Substitutions in a nanobody designed against PtsN

The binder covered a surface of PtsN, an alphaproteobacterial PTS IIA-like nitrogen-regulatory protein, made of helical faces, adjoining loops and a strand histidine. All structures and binding outcomes described here were predicted by computer rather than measured.

Target sequence: MDNFSDLLAADAVSSAVTLPNKKQLFQKLGQLAADAYGLDATEVIERITERERLGSTGFGGGIAIPHAKLDHLDKVHGVVVLLAEPIAFDAIDEAPVDVVFMLLSPSDSGAEHLKTLARVSRLLRNERHLARIRGVRSDAALYALLAGGETRDAA

Starting nanobody sequence: EVQLVESGGGLVQPGGSLRLSCAASGFTGDLLYSAWFRQAPGKEREFVAESIDGFITFYGASVVGRFTMSRDDSKNTVYLQMNSLRAEDTAVYYCAAGNGENLEENLLYWGQGTLVTVSS

Predicted complex (target, then binder):
Amino acid sequence: MDNFSDLLAADAVSSAVTLPNKKQLFQKLGQLAADAYGLDATEVIERITERERLGSTGFGGGIAIPHAKLDHLDKVHGVVVLLAEPIAFDAIDEAPVDVVFMLLSPSDSGAEHLKTLARVSRLLRNERHLARIRGVRSDAALYALLAGGETRDAA
Amino acid sequence: EVQLVESGGGLVQPGGSLRLSCAASGFTGDLLYSAWFRQAPGKEREFVAESIDGFITFYGASVVGRFTMSRDDSKNTVYLQMNSLRAEDTAVYYCAAGNGENLEENLLYWGQGTLVTVSS
């Protein structure tokens, strides 16, 4: 399984999140990006909303990948939200979404942006990995699964 | 040498269907990204659909539910099935593709385009 520790800070993942709709999900994603990476939450929300208007990033199977390019980034950053209850997302298969993997890329990172989307695609197409993601019951477990790091006690 | 060749454009009546093809050749390694864009006369190029790793597919809001992207790996060909066509779908349709790691932003390859005209 690919290791996403290069994309994800531990406080950029959140499980068992309850939110009523896509708008509030985007607000949560912006806040997580701000808390984890020091980004401007308003700018993050604006950019992913602009991308979503071109067409839903809910591509099926209960999964969405909100994504956008931002100025002032030095690398791609990820934010992962696992919703306790799926929400309507206008996904192409009309199914509600519970797995959200946001990607924020530097404005001049076309190849890196696509490469990272492909890495995330490989994770999410693997039914076993997706089932493990949906089965976690804590932020720490979600991070350990995605970042490949086993947290050692007192280590 | 990488080449993308679109085909399947033509004249079709409103409500009709058309299938575009994009034959890809010359790629070394897997085709990780493919997409369709279109450009109507006097307008900017518009996103139609894109596929990442043959698994994630995103559609433009103006075509979702009417257009379907697919691929045939044995022929290295990407398709755009266009149903319920409307006059506003009239455009030159372009295929784009890439497989790059460590590539510049402008390393997508583009076809020459195929004209679709929707007219009664």
């Amino acid at each position: 399984m690919d290791n996403f520790s290069d994309l994800l800070a531990a406080d950029a993942v959140s499980s068992a999140v309850t939110l009523p709709n896509k708008k509030q999900l985007f607000q949560k994603l912006g806040q997580l990006a701000a808390d984890a990476y020091g980004l401007d939450a308003t700018e993050v929300i604006e950019r992913i909303t602009e991308r979503e208007r071109l067409g839903s990033t809910g591509f099926g199977g209960g999964i969405a990948i909100p994504h956008a390019k931002l100025d002032h980034l030095d690398k791609v950053h990820g934010v992962v939200v696992l919703l306790a209850e799926p929400i309507a997302f206008d996904a192409i298969d009309e199914a509600p979404v519970d797995v959200v993997f946001m990607l924020l890329s530097p404005s001049d990172s076309g190849a890196e942006h696509l490469k990272t989307l492909a890495r995330v695609s490989r994770l999410l197409r693997n039914e076993r990995h997706l089932a493990r993601i949906r089965g976690v019951r804590s932020d720490a477990a979600l991070y350990a699964l995605l970042a490949g790091g086993e947290t050692r006690d007192a280590a | 040498e990488v080449q993308l060749v679109e085909s399947g454009g033509g004249l079709v009546q409103p409500g009709g269907s058309l299938r575009l093809s994009c034959a890809a050749s010359g790629f070394t390694g897997d085709l990780l990204y493919s997409a369709w864009f279109r450009q109507a006369p006097g307008k900017e190029r518009e996103f139609v659909a894109e596929s990442i790793d043959g698994f994630i597919t995103f559609y433009g809001a103006s075509v979702v539910g009417r257009f379907t992207m697919s691929r045939d790996d044995s022929k290295n060909t990407v398709y755009l099935q266009m149903n319920s066509l409307r006059a506003e779908d009239t455009a030159v349709y372009y295929c784009a593709a890439g497989n790059g790691e460590n590539l510049e932003e402008n390393l997508l390859y583009w076809g020459q385009g195929t004209l679709v005209t929707v007219s009664s």

Numbering is sequential along each chain, not by an antibody scheme. Each step altered one binder residue in the incumbent, the best design so far, which was initially the starting nanobody.

Step 1. Y33Q replaced a CDR1 tyrosine that rested against target L114. The variant was predicted to be less able to bind. Q33 still reached L114, but the pose shifted and binder E50 lost its salt bridge to target R51. A flexible amide probably braced the leucine less well than a ring.

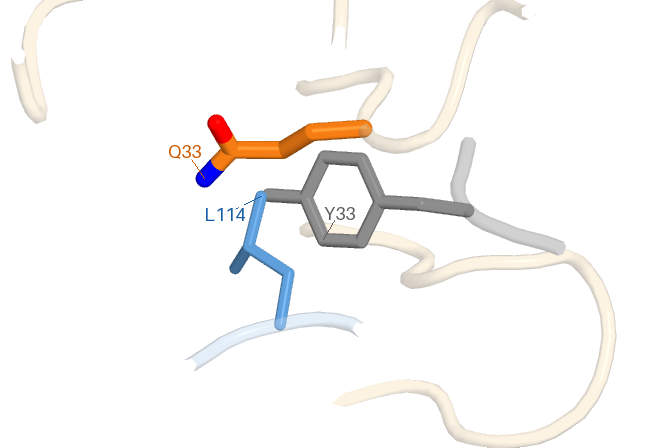
Y33Q beside target L114, with the old side chain gray, the new one orange and target residues blue. Each close-up shows one of several predicted models, with close polar atoms joined by dashes; the text counts only contacts that most of the models share.

Step 2. L32Y altered a CDR1 leucine that only grazed target A118 and R122. Modelled binding stayed about level. Y32 lay against target L114 and K115, and binder E104 paired with K115, but binder I52 left target A118. The gains and losses may have cancelled.

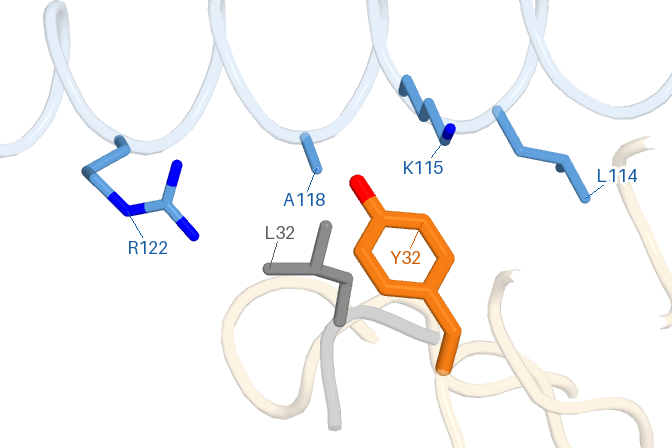
L32Y with target L114, K115, A118 and R122.

Step 3. L32E put an acid in place of the same loosely engaged leucine. The computed complex appeared about as stable as the incumbent's. E32 formed a salt bridge with target R122 while binder D53 lost its own, suggesting that the arginine had merely changed partners.

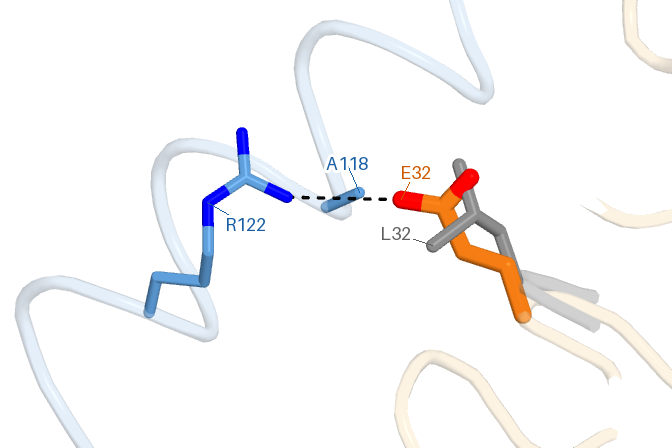
L32E with target A118 and R122.

Step 4. I56D replaced a CDR2 isoleucine nestled against target F59 and S121. The variant was predicted to be far less able to bind, and it could not be placed reliably on the target. Burying a carboxylate beside the phenylalanine was probably costly.

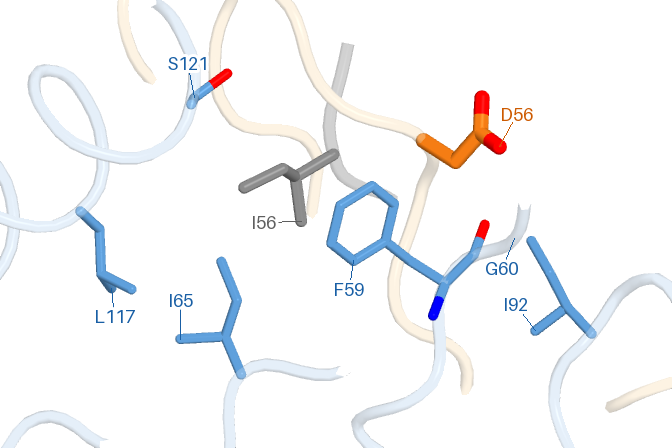
I56D laid onto the earlier design's pose, near target F59, I65, L117 and S121.

Step 5. Y33I exchanged the tyrosine on target L114 for a branched aliphatic residue. Predicted binding fell sharply, and no dependable pose emerged. Together with step 1, this suggested that the ring's size and shape mattered, and that hydrophobicity alone was insufficient.

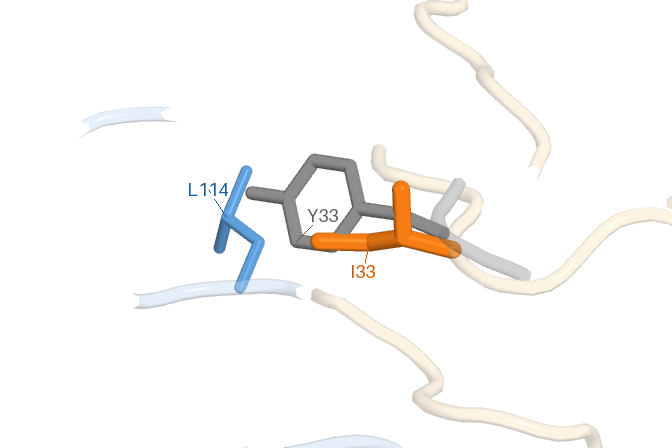
Y33I beside target L114.

Step 6. E105Y removed a CDR3 glutamate that formed a salt bridge with target K69. The modelled complex appeared roughly as stable as before. Y105 found no lasting partner, while binder I52 and F55 gained contact with target L114 and R122, respectively. The ion pair seemed dispensable.

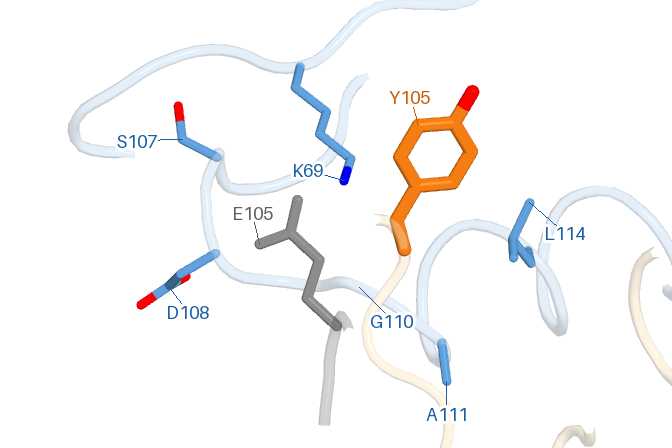
E105Y with target K69, D108, A111 and L114.

Step 7. F58E replaced a CDR2 phenylalanine seated against target T57, F59 and H67. The variant was expected to bind far more poorly, and its placement was uncertain. A charged side chain presumably could not stand in for a nonpolar ring among these largely aromatic neighbors.

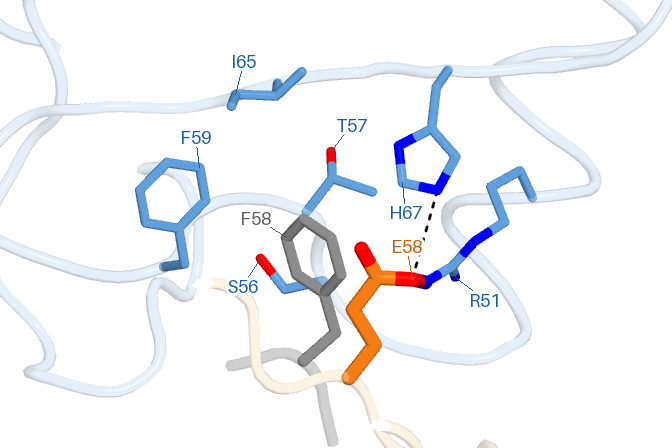
F58E with target T57, F59 and H67.

Step 8. E50T removed the CDR2 acid paired with target R51. Computed binding dropped steeply, leaving no trustworthy pose. Threonine, short and neutral, may have offered too little reach or charge complementarity near the arginine.

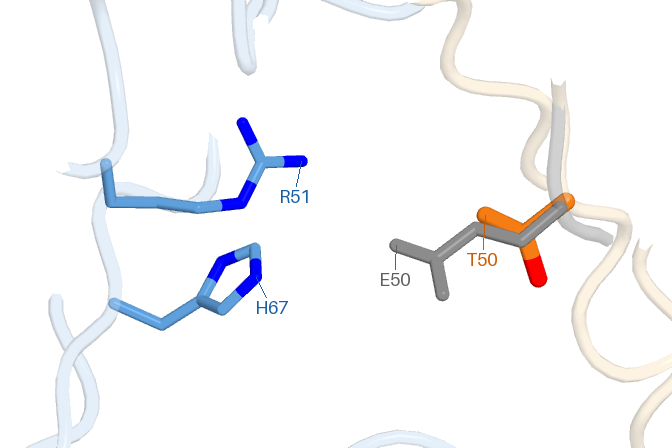
E50T laid onto the earlier design's pose, with target R51 and H67.

Step 9. I52F enlarged a CDR2 residue that touched target L117 and A118. Predicted stability was close to the incumbent's. F52 kept those contacts, reached target L114 and made a backbone hydrogen bond to target S121. The helix face evidently had room for a ring, though the added contacts brought no clear benefit.

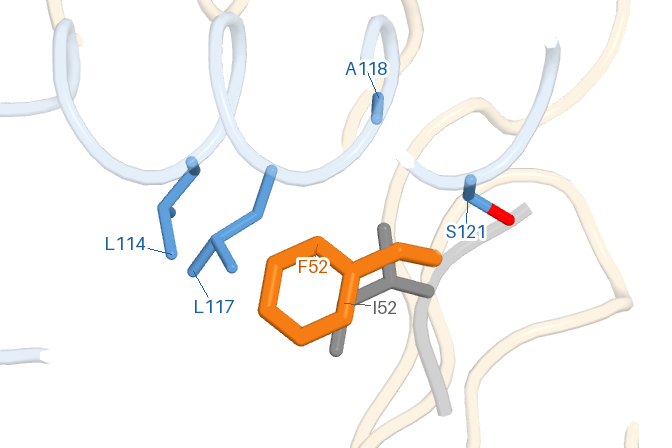
I52F with target L114, L117, A118 and S121.

Step 10. F58Y added a hydroxyl to the ring lying against target T57, F59 and H67. The variant was predicted to be less able to bind. The pose shifted and Y58 moved to target R51 and L54. The binder lost the E50 salt bridge, the Y59 contact with target I92, and the backbone hydrogen bond from framework A61 to target L54. The original site probably could not accommodate the hydroxyl.

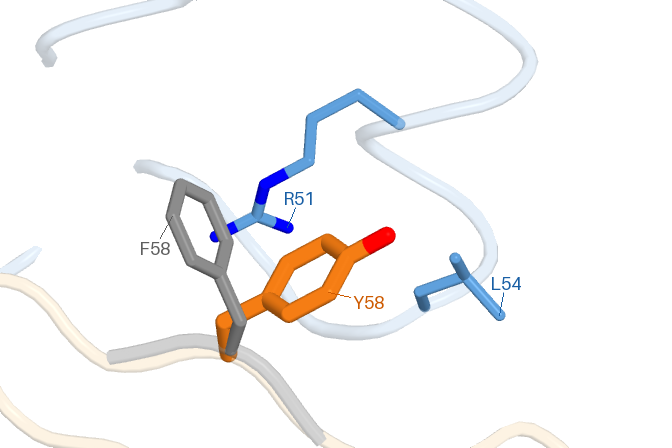
F58Y with target R51 and L54, the old binder laid onto the new pose.

Step 11. G100L gave a side chain to a CDR3 glycine that just brushed target K115. Modelled binding rose, and this variant became the incumbent. L100 rested against K115, plausibly along its aliphatic stem, and binder L32 settled onto target A118. The E50 salt bridge to target R51 disappeared, so that bridge alone may not explain step 8.

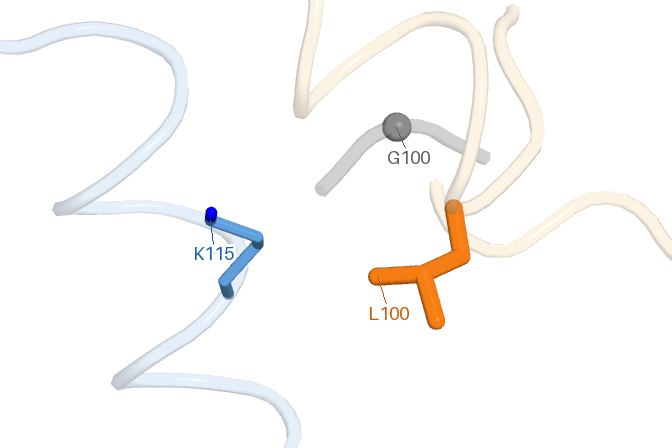
G100L beside target K115.

Step 12. Y59H altered the CDR2 tyrosine covering target I92. The computed complex appeared less stable than that of the G100L incumbent. H59 kept the contact, but its smaller, more polar ring probably shielded the isoleucine less well.

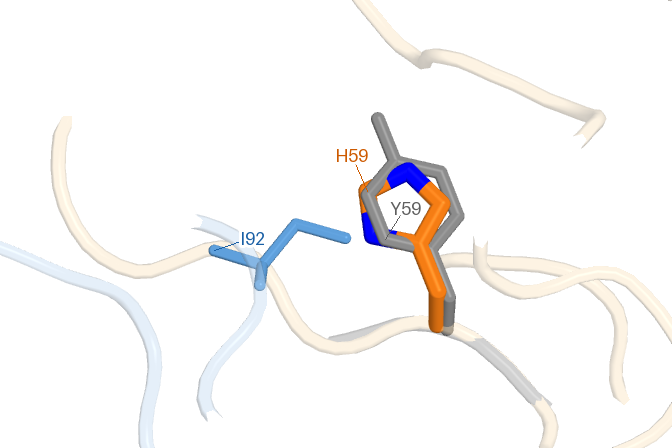
Y59H beside target I92.

Step 13. F58Y was applied to the G100L incumbent, in which F58 still met target T57, F59 and H67. The variant was predicted to be far less able to bind. Y58 again moved to target R51 and L54, and binder Y59 and A61 again lost their partners. The repetition supported the view that the hydroxyl did not fit the original site.

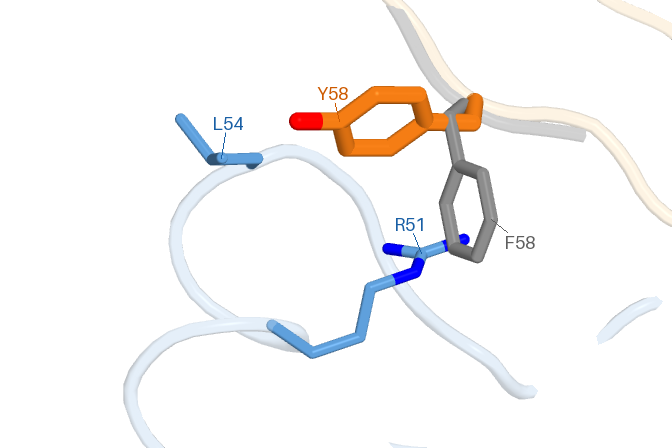
F58Y with target R51 and L54, the old binder laid onto the new pose.

Step 14. I56L moved the branch point of the side chain touching target F59, I65 and S121. Expected binding stayed about flat, and the incumbent was retained. L56 traded I65 for target L117 and the E50 salt bridge returned, but binder I52 withdrew from L117 and A118. Packing seemed to have been redistributed without net gain.

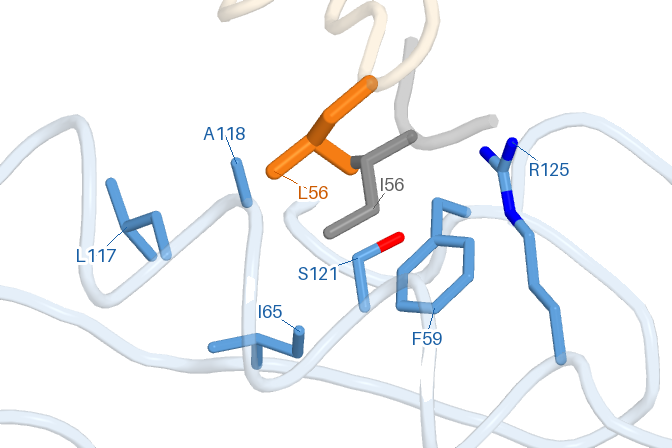
I56L with target F59, I65, L117 and S121.

Step 15. I52L made the same isomer exchange at the residue on target L117 and A118. The modelled complex appeared much less stable than the incumbent's. L52 touched target L114 and L117 instead, and binder D53 lost its salt bridge and backbone hydrogen bond to target R125. Since phenylalanine had been tolerated and had kept A118, shape probably mattered more than size.

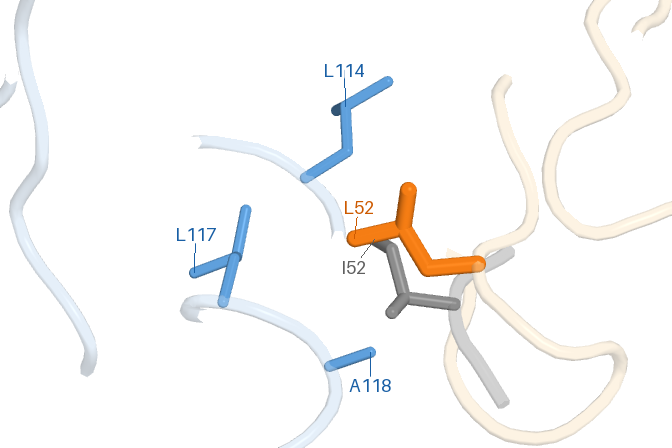
I52L with target L114, L117 and A118.

Step 16. L32F replaced the leucine that now lay on target A118. The variant was predicted to be better able to bind and became the incumbent, retaining G100L. F32 covered target L114 and K115, while binder D53 left target R125 and gained a backbone hydrogen bond to R122. The ring may have formed a nonpolar patch with L100. Tyrosine had reached the same residues without benefit, but before G100L, so either the hydroxyl or the background could explain the difference.

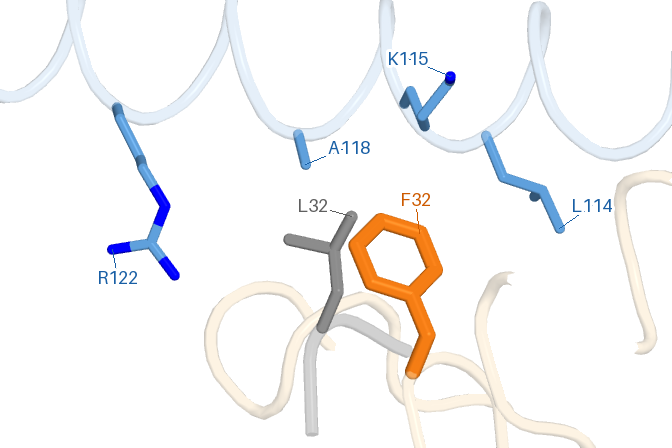
L32F with target L114, K115, A118 and R122.

Step 17. I56L was applied to the L32F+G100L incumbent, in which I56 touched target F59 and S121. Computed binding went up, and the substitution was kept. L56 held both contacts and added target L117, while binder F58 gained target I65. Binder I52 had already left A118 in this background, which may have spared the leucine part of the trade-off seen in step 14.

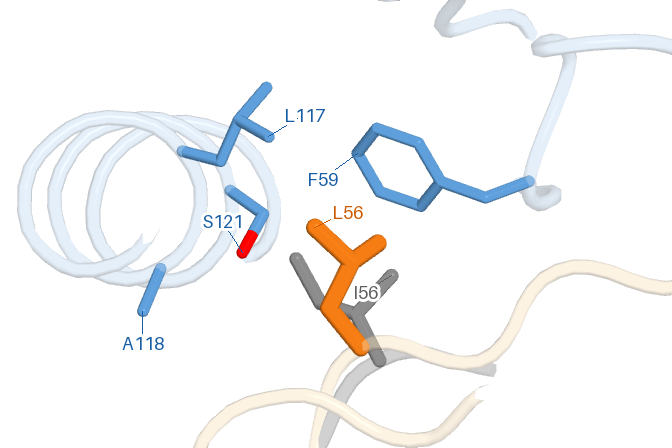
I56L with target F59, L117, A118 and S121.

The best design overall was L32F+I56L+G100L. It was predicted to bind far better than the starting nanobody, with a confidently modelled interface.

Final sequence: EVQLVESGGGLVQPGGSLRLSCAASGFTGDLFYSAWFRQAPGKEREFVAESIDGFLTFYGASVVGRFTMSRDDSKNTVYLQMNSLRAEDTAVYYCAAGNLENLEENLLYWGQGTLVTVSS

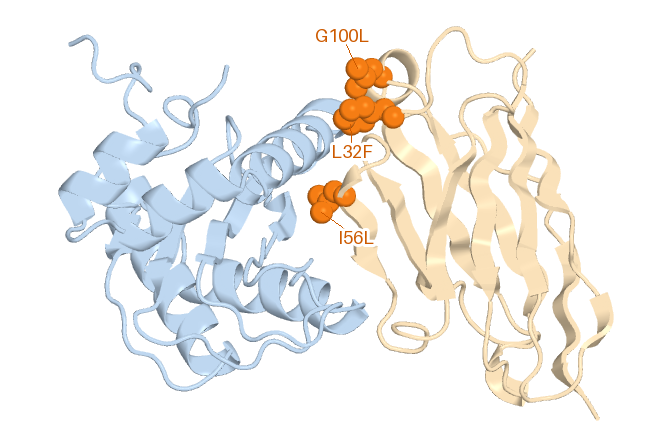
The final complex, with the target pale blue, the binder pale orange and the side chains that differ from the start as orange spheres.

The predictions favored a largely nonpolar interface centered on CDR2. Binder F58 was preferred as a plain aromatic ring against target T57, I65 and H67, with Y59 over target I92. Position 56 called for an aliphatic residue by target F59 and S121, with leucine ahead only once F32 was present. Along the target helix, the favored binder residues were Y33 and isoleucine or phenylalanine at 52 against L114, F32 across L114 and K115, and L100 on K115. In the final model, binder acids E50 and D53 paired with target R51 and R122, although D53 was never varied and the E50 bridge came and went.

The same predictions argued against acids at binder positions 56 and 58, tyrosine at 58, smaller replacements for Y33 or Y59, threonine at 50 and leucine at 52. Adding a salt bridge at 32 or removing one at 105 changed little, so closely fitted hydrophobic side chains appeared the more promising route on this surface.